Target, an NTP transferase domain-containing protein from Sphingomonas: MRAAIILAAGASRRFGRQDKLRARLQGRPLLDHVIEHARASGARPIIVVVSRRTTLEGVRQVRAWKARDGLSVTLAAGFKALRPIDREVLIFLGDMPFAAAPPMRLKPGIDAVRPWCSGMPGHPMLVRTRAAREALTSGDRGLAGKLRTAAVRGGPASILDVDTQRILRRARYHGSRGAAPRCKEALKTGR

Starting minibinder, 63 residues: MSLLELIHRVLKRETAKFERKMQEEKRRQGVEELDKDDEPVRKLYDQHEDNFFREVGKALAAQ

Co-folded model of the target and the binder:
Amino acid sequence: MRAAIILAAGASRRFGRQDKLRARLQGRPLLDHVIEHARASGARPIIVVVSRRTTLEGVRQVRAWKARDGLSVTLAAGFKALRPIDREVLIFLGDMPFAAAPPMRLKPGIDAVRPWCSGMPGHPMLVRTRAAREALTSGDRGLAGKLRTAAVRGGPASILDVDTQRILRRARYHGSRGAAPRCKEALKTGR
Amino acid sequence: MSLLELIHRVLKRETAKFERKMQEEKRRQGVEELDKDDEPVRKLYDQHEDNFFREVGKALAAQ
């Protein structure tokens, strides 16, 4: 069975400490857009990891104590809420309101799958629950570099977060100076 | 219009175009699911990526 975890703790400090739960797109909180993508994926249950509880309907909320200590703490809180039958997990980021889940499967020998676009790893990331739990006990950088990961093609939506500076830089390059870099399929781990 | 709203607007438009082309390709091949390693499908993904970033750049220049 496949669950979803949405990482919404540790608000983006790069944007001057704005609360991601309060930022809006089309009159709705960004997190609501991410929850809609998780629902559309068919994953159940949907677990939202937050630093402070808020009003959310139809999902499980889990508080990550000390989320400032890193991504591993946030992920561990989400994984603690999983049931034994939840053998695969889609991991969404709360600051990526455009990222829908493409079709992804975990083949034998592969512990994670994620989309790629423009030479960048994207989200959501599908992981094998057991492998992800083991990876989380061996470091403090979440899952980065710890899982045998396959890539699938993704569109631009898979790499867009609310930190638009990287996107602006790339868009200025494409719009004014030349052809886009080719998208490469690559085996990568991270975020 | 905020940058986030501009990006969302361009993304929504370009994704709709991409999805239409994907449906047309499904019909042409007579399949319900496309093989993402198939050359026509790869070209559609490359085109979508290029179109999106180009259109964002154009929208920024117009503002």
């Amino acid at each position: 069975m496949r669950a979803a975890i949405i990482l919404a703790a540790g608000a983006s400090r790069r944007f001057g400490r704005q609360d991601k739960l309060r930022a809006r797109l089309q009159g709705r909180p960004l997190l609501d857009h991410v929850i809609e993508h998780a629902r559309a994926s068919g994953a159940r249950p949907i677990i939202v990891v937050v630093s402070r509880r808020t009003t959310l309907e139809g999902v499980r909320q889990v508080r990550a104590w000390k989320a400032r200590d890193g991504l591993s703490v946030t992920l561990a809180a989400g994984f603690k809420a999983l049931r034994p039958i939840d053998r695969e997990v889609l991991i969404f980021l709360g600051d990526m309101p455009f990222a829908a889940a493409p079709p992804m499967r975990l083949k034998p020998g592969i512990d994670a799958v994620r989309p790629w676009c423009s030479g960048m790893p994207g989200h959501p990331m599908l992981v094998r629950t057991r492998a992800a739990r083991e990876a989380l006990t061996s470091g403090d950088r979440g899952l980065a570099g710890k899982l045998r990961t396959a890539a699938v093609r993704g569109g631009p939506a898979s790499i867009l977060d609310v930190d638009t500076q990287r996107i602006l830089r790339r868009a200025r390059y494409h719009g004014s100076r030349g052809a886009a870099p080719r998208c490469k399929e690559a085996l990568k781990t991270g975020r | 219009m905020s940058l986030l709203e501009l990006i969302h607007r361009v993304l929504k438009r370009e994704t709709a175009k991409f999805e239409r082309k994907m449906q047309e390709e499904k019909r042409r091949q007579g399949v319900e699911e496309l093989d993402k390693d198939d050359e026509p499908v790869r070209k559609l993904y490359d085109q979508h990526e290029d179109n999106f970033f180009r259109e964002v750049g154009k929208a920024l220049a117009a503002q």

The binder met the site with two helices. Helix 1 lay against target L25, Q26 and F98 and reached A157, L160, T164 and L168. Helix 2 ran from target R153 and the C117–S118 loop across P156 to the helix bearing R170, A171 and H174. All structures and effects described here were computed from models of the interface, not measured.

The first mutant combined H48R and D50T. Binder H48 had rested on target P156, while D50 only grazed H174 and A180. The pair scored far below the starting design. No reliable pose emerged, so neither substitution could be singled out, although flexible arginine may cover a proline less well than a ring does.

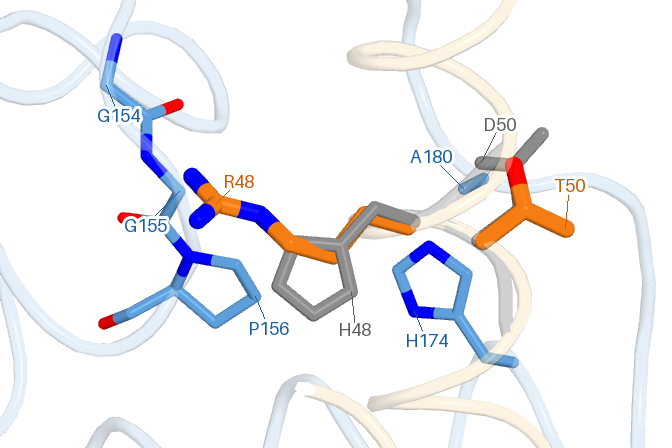
H48R and D50T overlaid on the earlier pose near target P156, H174 and A180, with old side chains gray, new ones orange and target residues blue. Each close-up shows one of several predicted models, with close polar atoms joined by dashes; the discussion ignores those that don't recur across predictions.

F52N and L60I altered a phenylalanine touching target P156 and L160 and a leucine touching target L168. The predicted effect was strongly negative, and the binder could not be placed with confidence. A small amide may suit that nonpolar patch poorly, and isoleucine's branching may also have disturbed the helix.

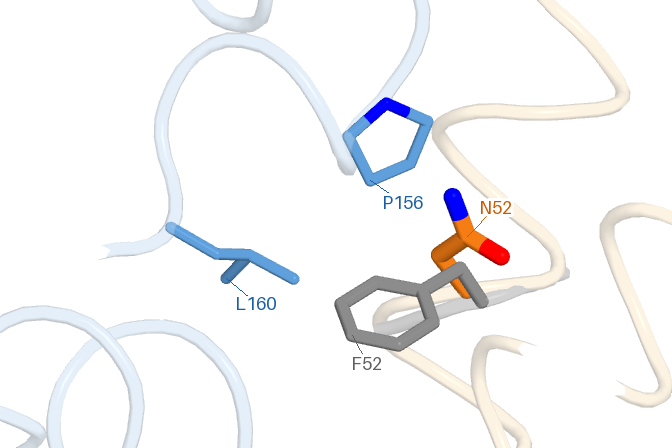
F52N overlaid on the earlier pose beside target P156 and L160.

F53W enlarged a helix 2 ring that lay against target R170, A171 and H174. It was expected to enhance affinity greatly and became the running best. W53 kept those partners and added target L160, suggesting that the indole filled the space more completely. Elsewhere, binder L3 gained target I167, while D46 lost its salt bridge to target R153.

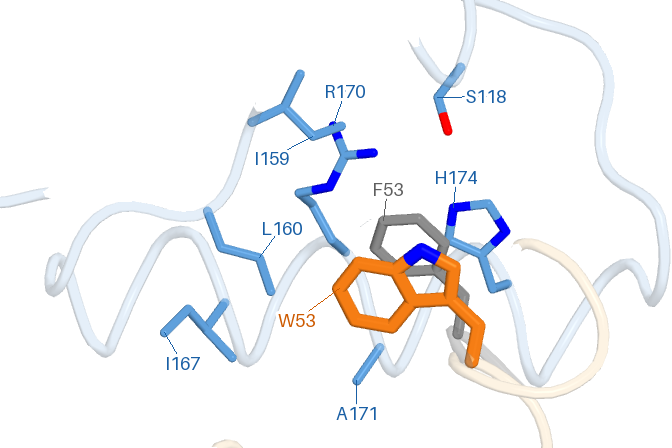
F53W among target L160, R170, A171 and H174.

In helix 1, L3W and E5D replaced a leucine touching target T164, I167 and L168 and a glutamate hydrogen-bonded to the target Q26 backbone. This mutant scored about level with the running best and was not kept. W3 lost L168 and D5 preserved the hydrogen bond, so both positions appeared fairly tolerant.

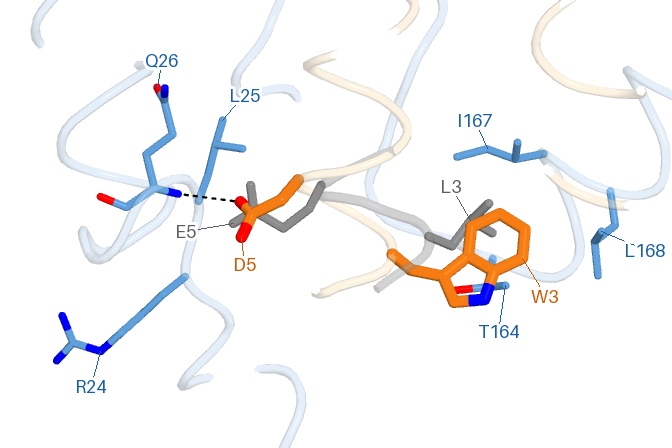
L3W and E5D with target Q26, T164, I167 and L168.

F52I alone exchanged the ring over target P156 and L160 for a branched aliphatic side chain. It was expected to hurt severely and gave no dependable pose. Hydrophobicity was apparently not enough here without phenylalanine's reach or flat face.

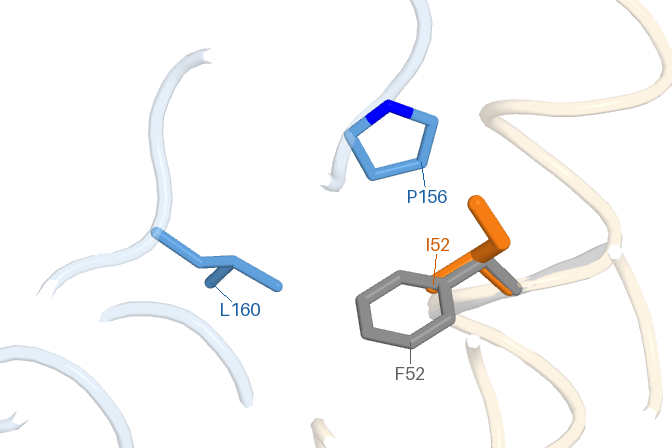
F52I superimposed on the earlier pose at target P156 and L160.

L4F changed the helix 1 leucine that sat against target F98 and V162. Predicted affinity fell sharply. F4 retained V162 but traded F98 for target A23, and binder L3 lost target L168. The larger ring probably could not occupy leucine's place beside F98.

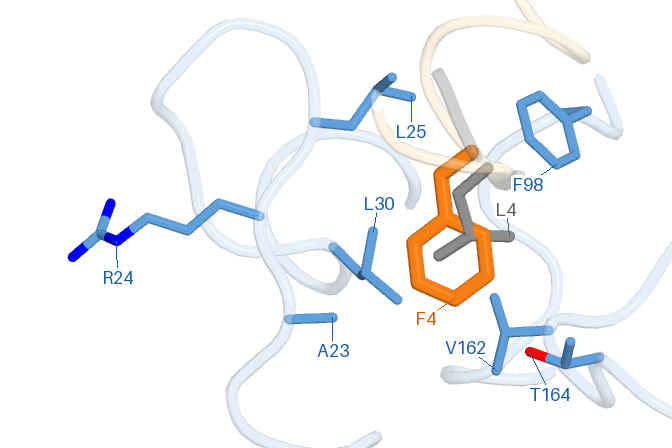
L4F near target A23, F98 and V162.

L11F made the same exchange two turns along, where leucine met target F98 and A157. It scored far below the running best. F11 kept both partners, so its own contacts did not explain the drop. Binder L3 lost target I167 and L168, however, hinting that the bulk had shifted helix 1.

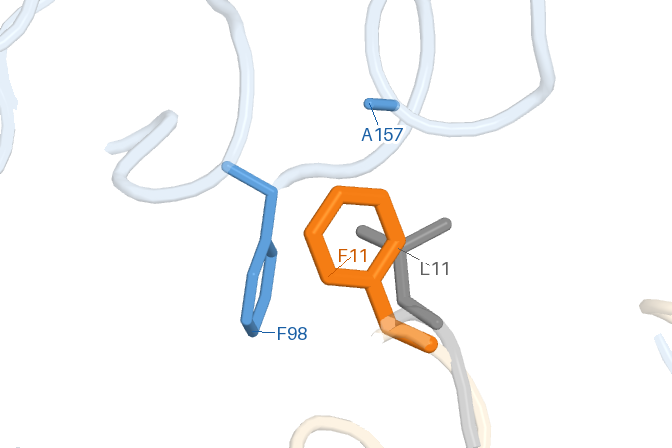
L11F beside target F98 and A157.

R42S and H48Y came together in helix 2. Binder R42 had pressed against the like-charged target R153, and H48 against P156. The predicted effect was positive, and both substitutions entered the running best. Y48 covered target G155 as well as P156, S42 only brushed R153, and binder D46 and E49 formed salt bridges to that arginine. Relief of repulsion, broader ring packing or both could account for the gain.

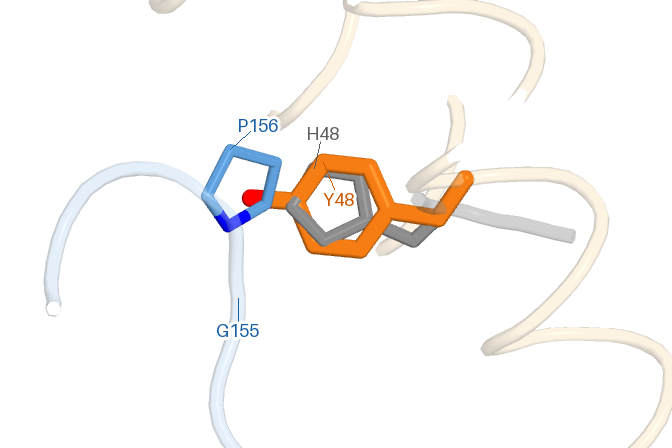
H48Y beside target G155 and P156.

The next mutant carried H8I and E49D. Binder H8 had contacted target L25, Q26 and F98, while E49 touched target C117, hydrogen-bonded to the side chain and backbone of S118 and paired with R153. The combination was expected to hurt greatly, and its placement was uncertain. Aspartate may have been too short for that polar network, though loss of the histidine could matter as much.

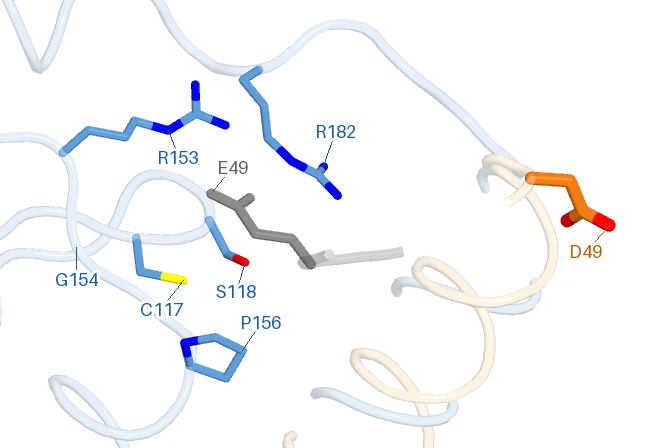
E49D overlaid on the earlier pose near target C117, S118 and R153.

L11A trimmed the leucine on target F98 and A157, and R54G removed a side chain with no persistent target partner. Together they had a large negative predicted effect. Neither new residue held a lasting contact, and binder E49 lost its bond to the target S118 backbone. Lost nonpolar packing and a helix loosened by glycine were both plausible causes.

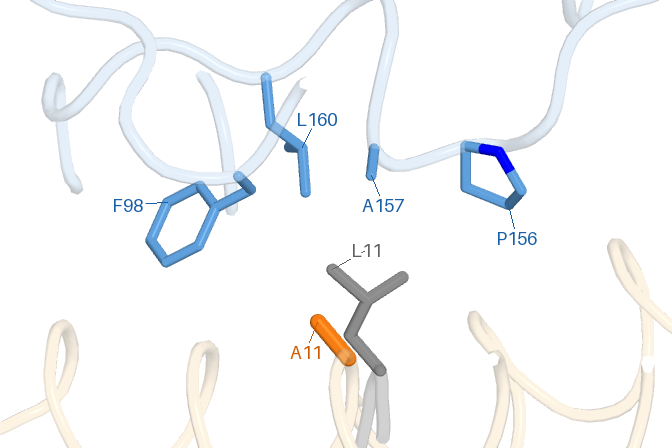
L11A with target F98, A157 and L160.

E5D and Y45W changed the glutamate bonded to the target Q26 backbone and a helix 2 tyrosine lying on target R153. The mutant scored above the running best and replaced it. D5 kept the hydrogen bond, and W45 spanned R153 and G154. Binder I7 also gained target T164, and W53 packed against S118 and I159. A broad indole suits an arginine's flat surface and may have helped, but neither substitution was tested alone.

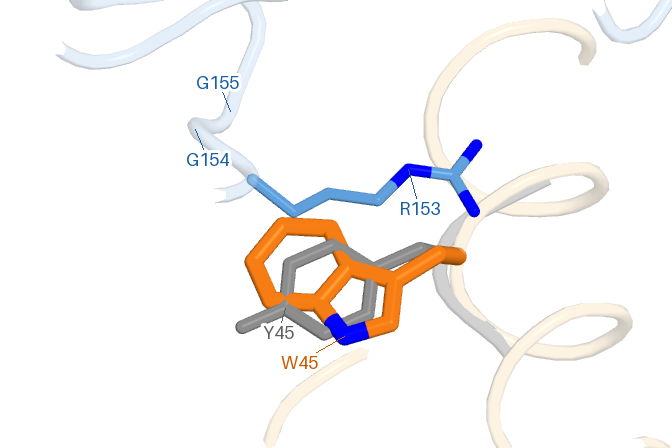
Y45W beside target R153, G154 and G155.

H8N and L11M altered two helix 1 neighbours of target F98, the first also touching target L25 and Q26 and the second A157. They were expected to reduce affinity. N8 lost Q26, whereas M11 kept leucine's partners, and the recently gained packing of binder I7 and W53 disappeared. A smaller residue at 8 or a more flexible one at 11 may have loosened the fit.

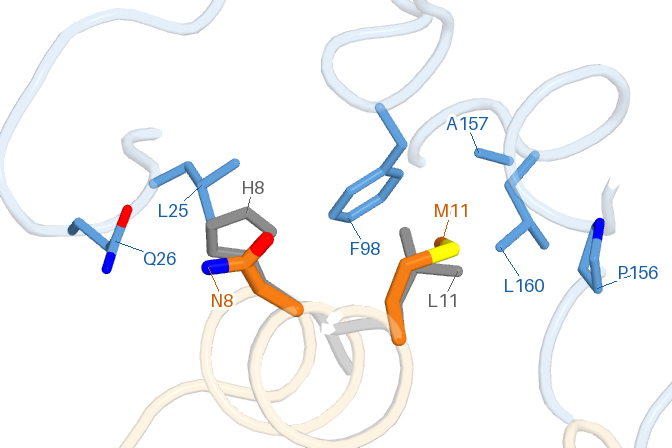
H8N and L11M with target L25, Q26, F98 and A157.

L11P and E49L replaced the leucine on target F98 and A157 and the glutamate linking target S118 and R153. The predicted effect was strongly negative, with no trustworthy pose to inspect. Proline disrupts helices and a leucine side chain cannot form glutamate's polar bonds, so either could have been responsible.

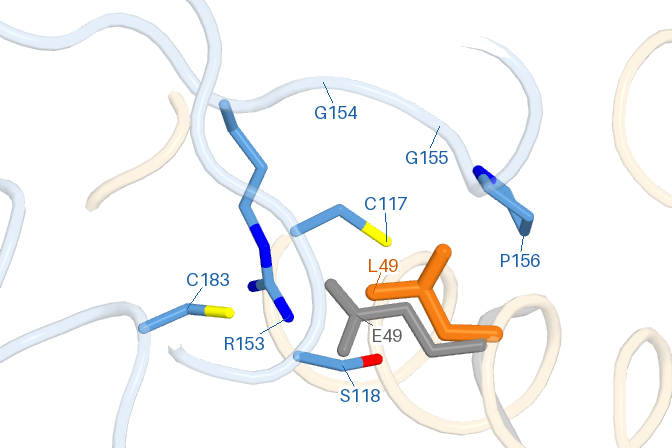
E49L superimposed on the earlier pose near target C117, S118 and R153.

F52N was then made alone, removing the ring from target P156 and L160. It scored below the running best. This time a pose was obtained, in which N52 kept P156 but lost L160, and binder Y48 slipped off P156. Together with F52I, this pointed to a need for an aromatic ring spanning both target residues.

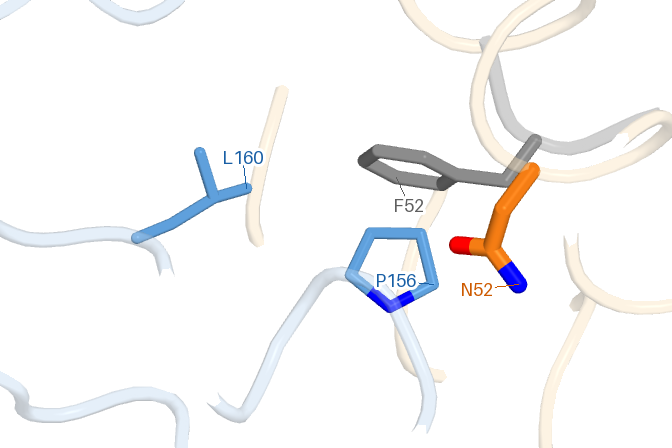
F52N beside target P156 and L160.

L3F and L11E changed one leucine touching target T164 and another touching F98 and A157. The pair was expected to hurt. F3 added target I167, but E11 lost F98. A charge beside that nonpolar surface seemed the likelier cost, although the two effects were not separated.

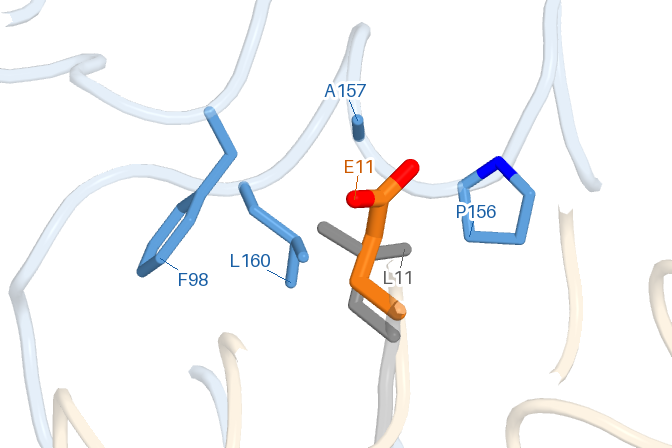
L11E with target F98, A157 and L160.

L3I and Y48F modified the leucine on target T164 and the tyrosine over target G155 and P156. The predicted effect was negative. I3 still met T164, while F48 no longer reached G155. The tyrosine hydroxyl may have extended useful coverage of this loop, though branching at position 3 could also have contributed.

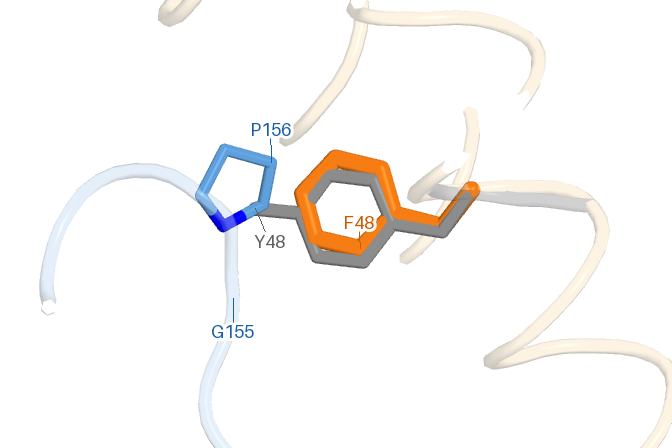
Y48F beside target G155 and P156.

I7V shortened a side chain touching target T164 and I167, and D46E lengthened one salt-bridged to target R153. This mutant scored below the running best. V7 met target F98 instead, E46 had no stable partner, and binder E49 lost its links to R153 and the S118 backbone. Side-chain length apparently mattered at one or both positions, even with the chemistry conserved.

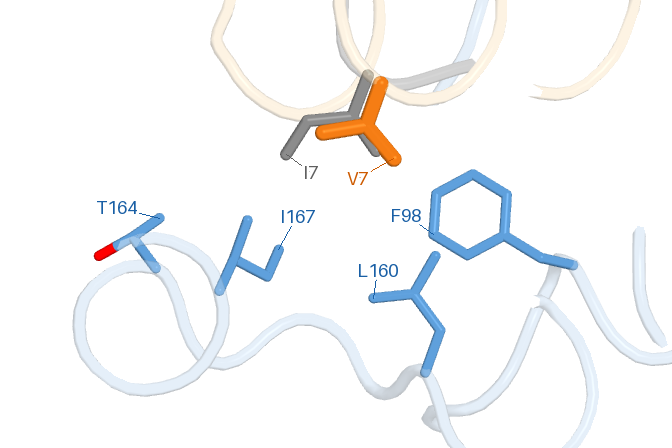
I7V among target F98, T164 and I167.

S42G removed the side chain of a serine whose backbone hydrogen-bonded to target R153. Predicted affinity was essentially unchanged, and serine was retained. G42 made the same bond, suggesting that the serine side chain contributed little.

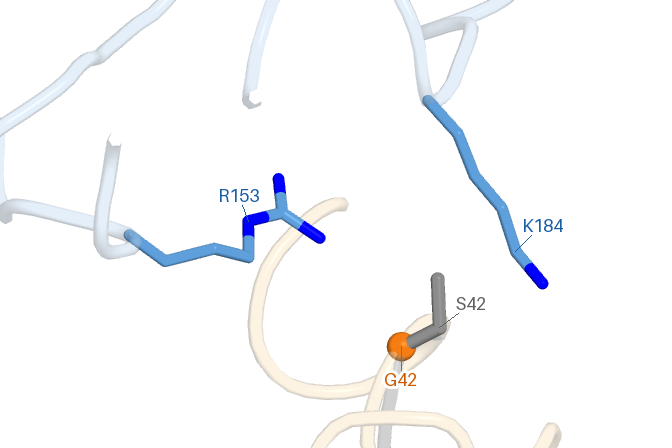
S42G near target R153 and K184.

The best design overall carried E5D, R42S, Y45W, H48Y and F53W. It scored far above the start, and its interface was predicted with confidence.

Final sequence: MSLLDLIHRVLKRETAKFERKMQEEKRRQGVEELDKDDEPVSKLWDQYEDNFWREVGKALAAQ

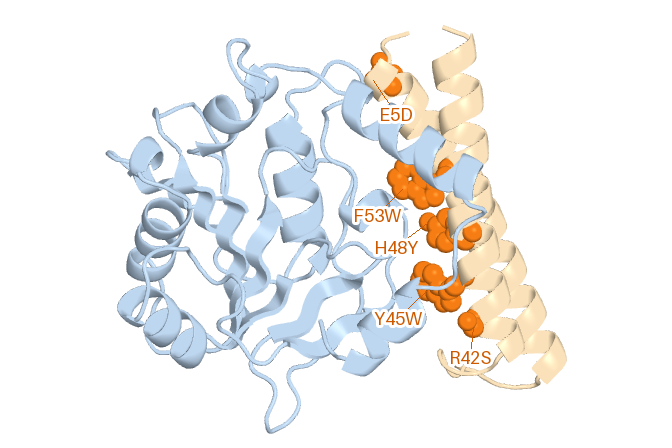
The final complex, with the target pale blue, the binder pale orange and the substituted side chains as orange spheres.

For this target, the predictions favored an aromatic face on binder helix 2: W45 on target R153 and G154, Y48 on G155 and P156, F52 across P156 and L160, and W53 between L160 and the R170–H174 helix. Single substitutions supported W53 and F52 most directly, while the evidence for W45 and Y48 came from pairs. Around target R153, the favored arrangement was a small, uncharged binder residue at 42, aspartate at 46 and glutamate at 49, which also bonded to target S118.

On binder helix 1, the predictions favored leucines at 4 and 11 against target F98, alongside I7, H8 and an acidic residue at 5 facing the target Q26 backbone. They argued against phenylalanine at 4 or 11 and against removing the ring at 52. Less directly, paired substitutions warned against a small, charged or helix-breaking residue at 11 and against shortening or neutralizing E49.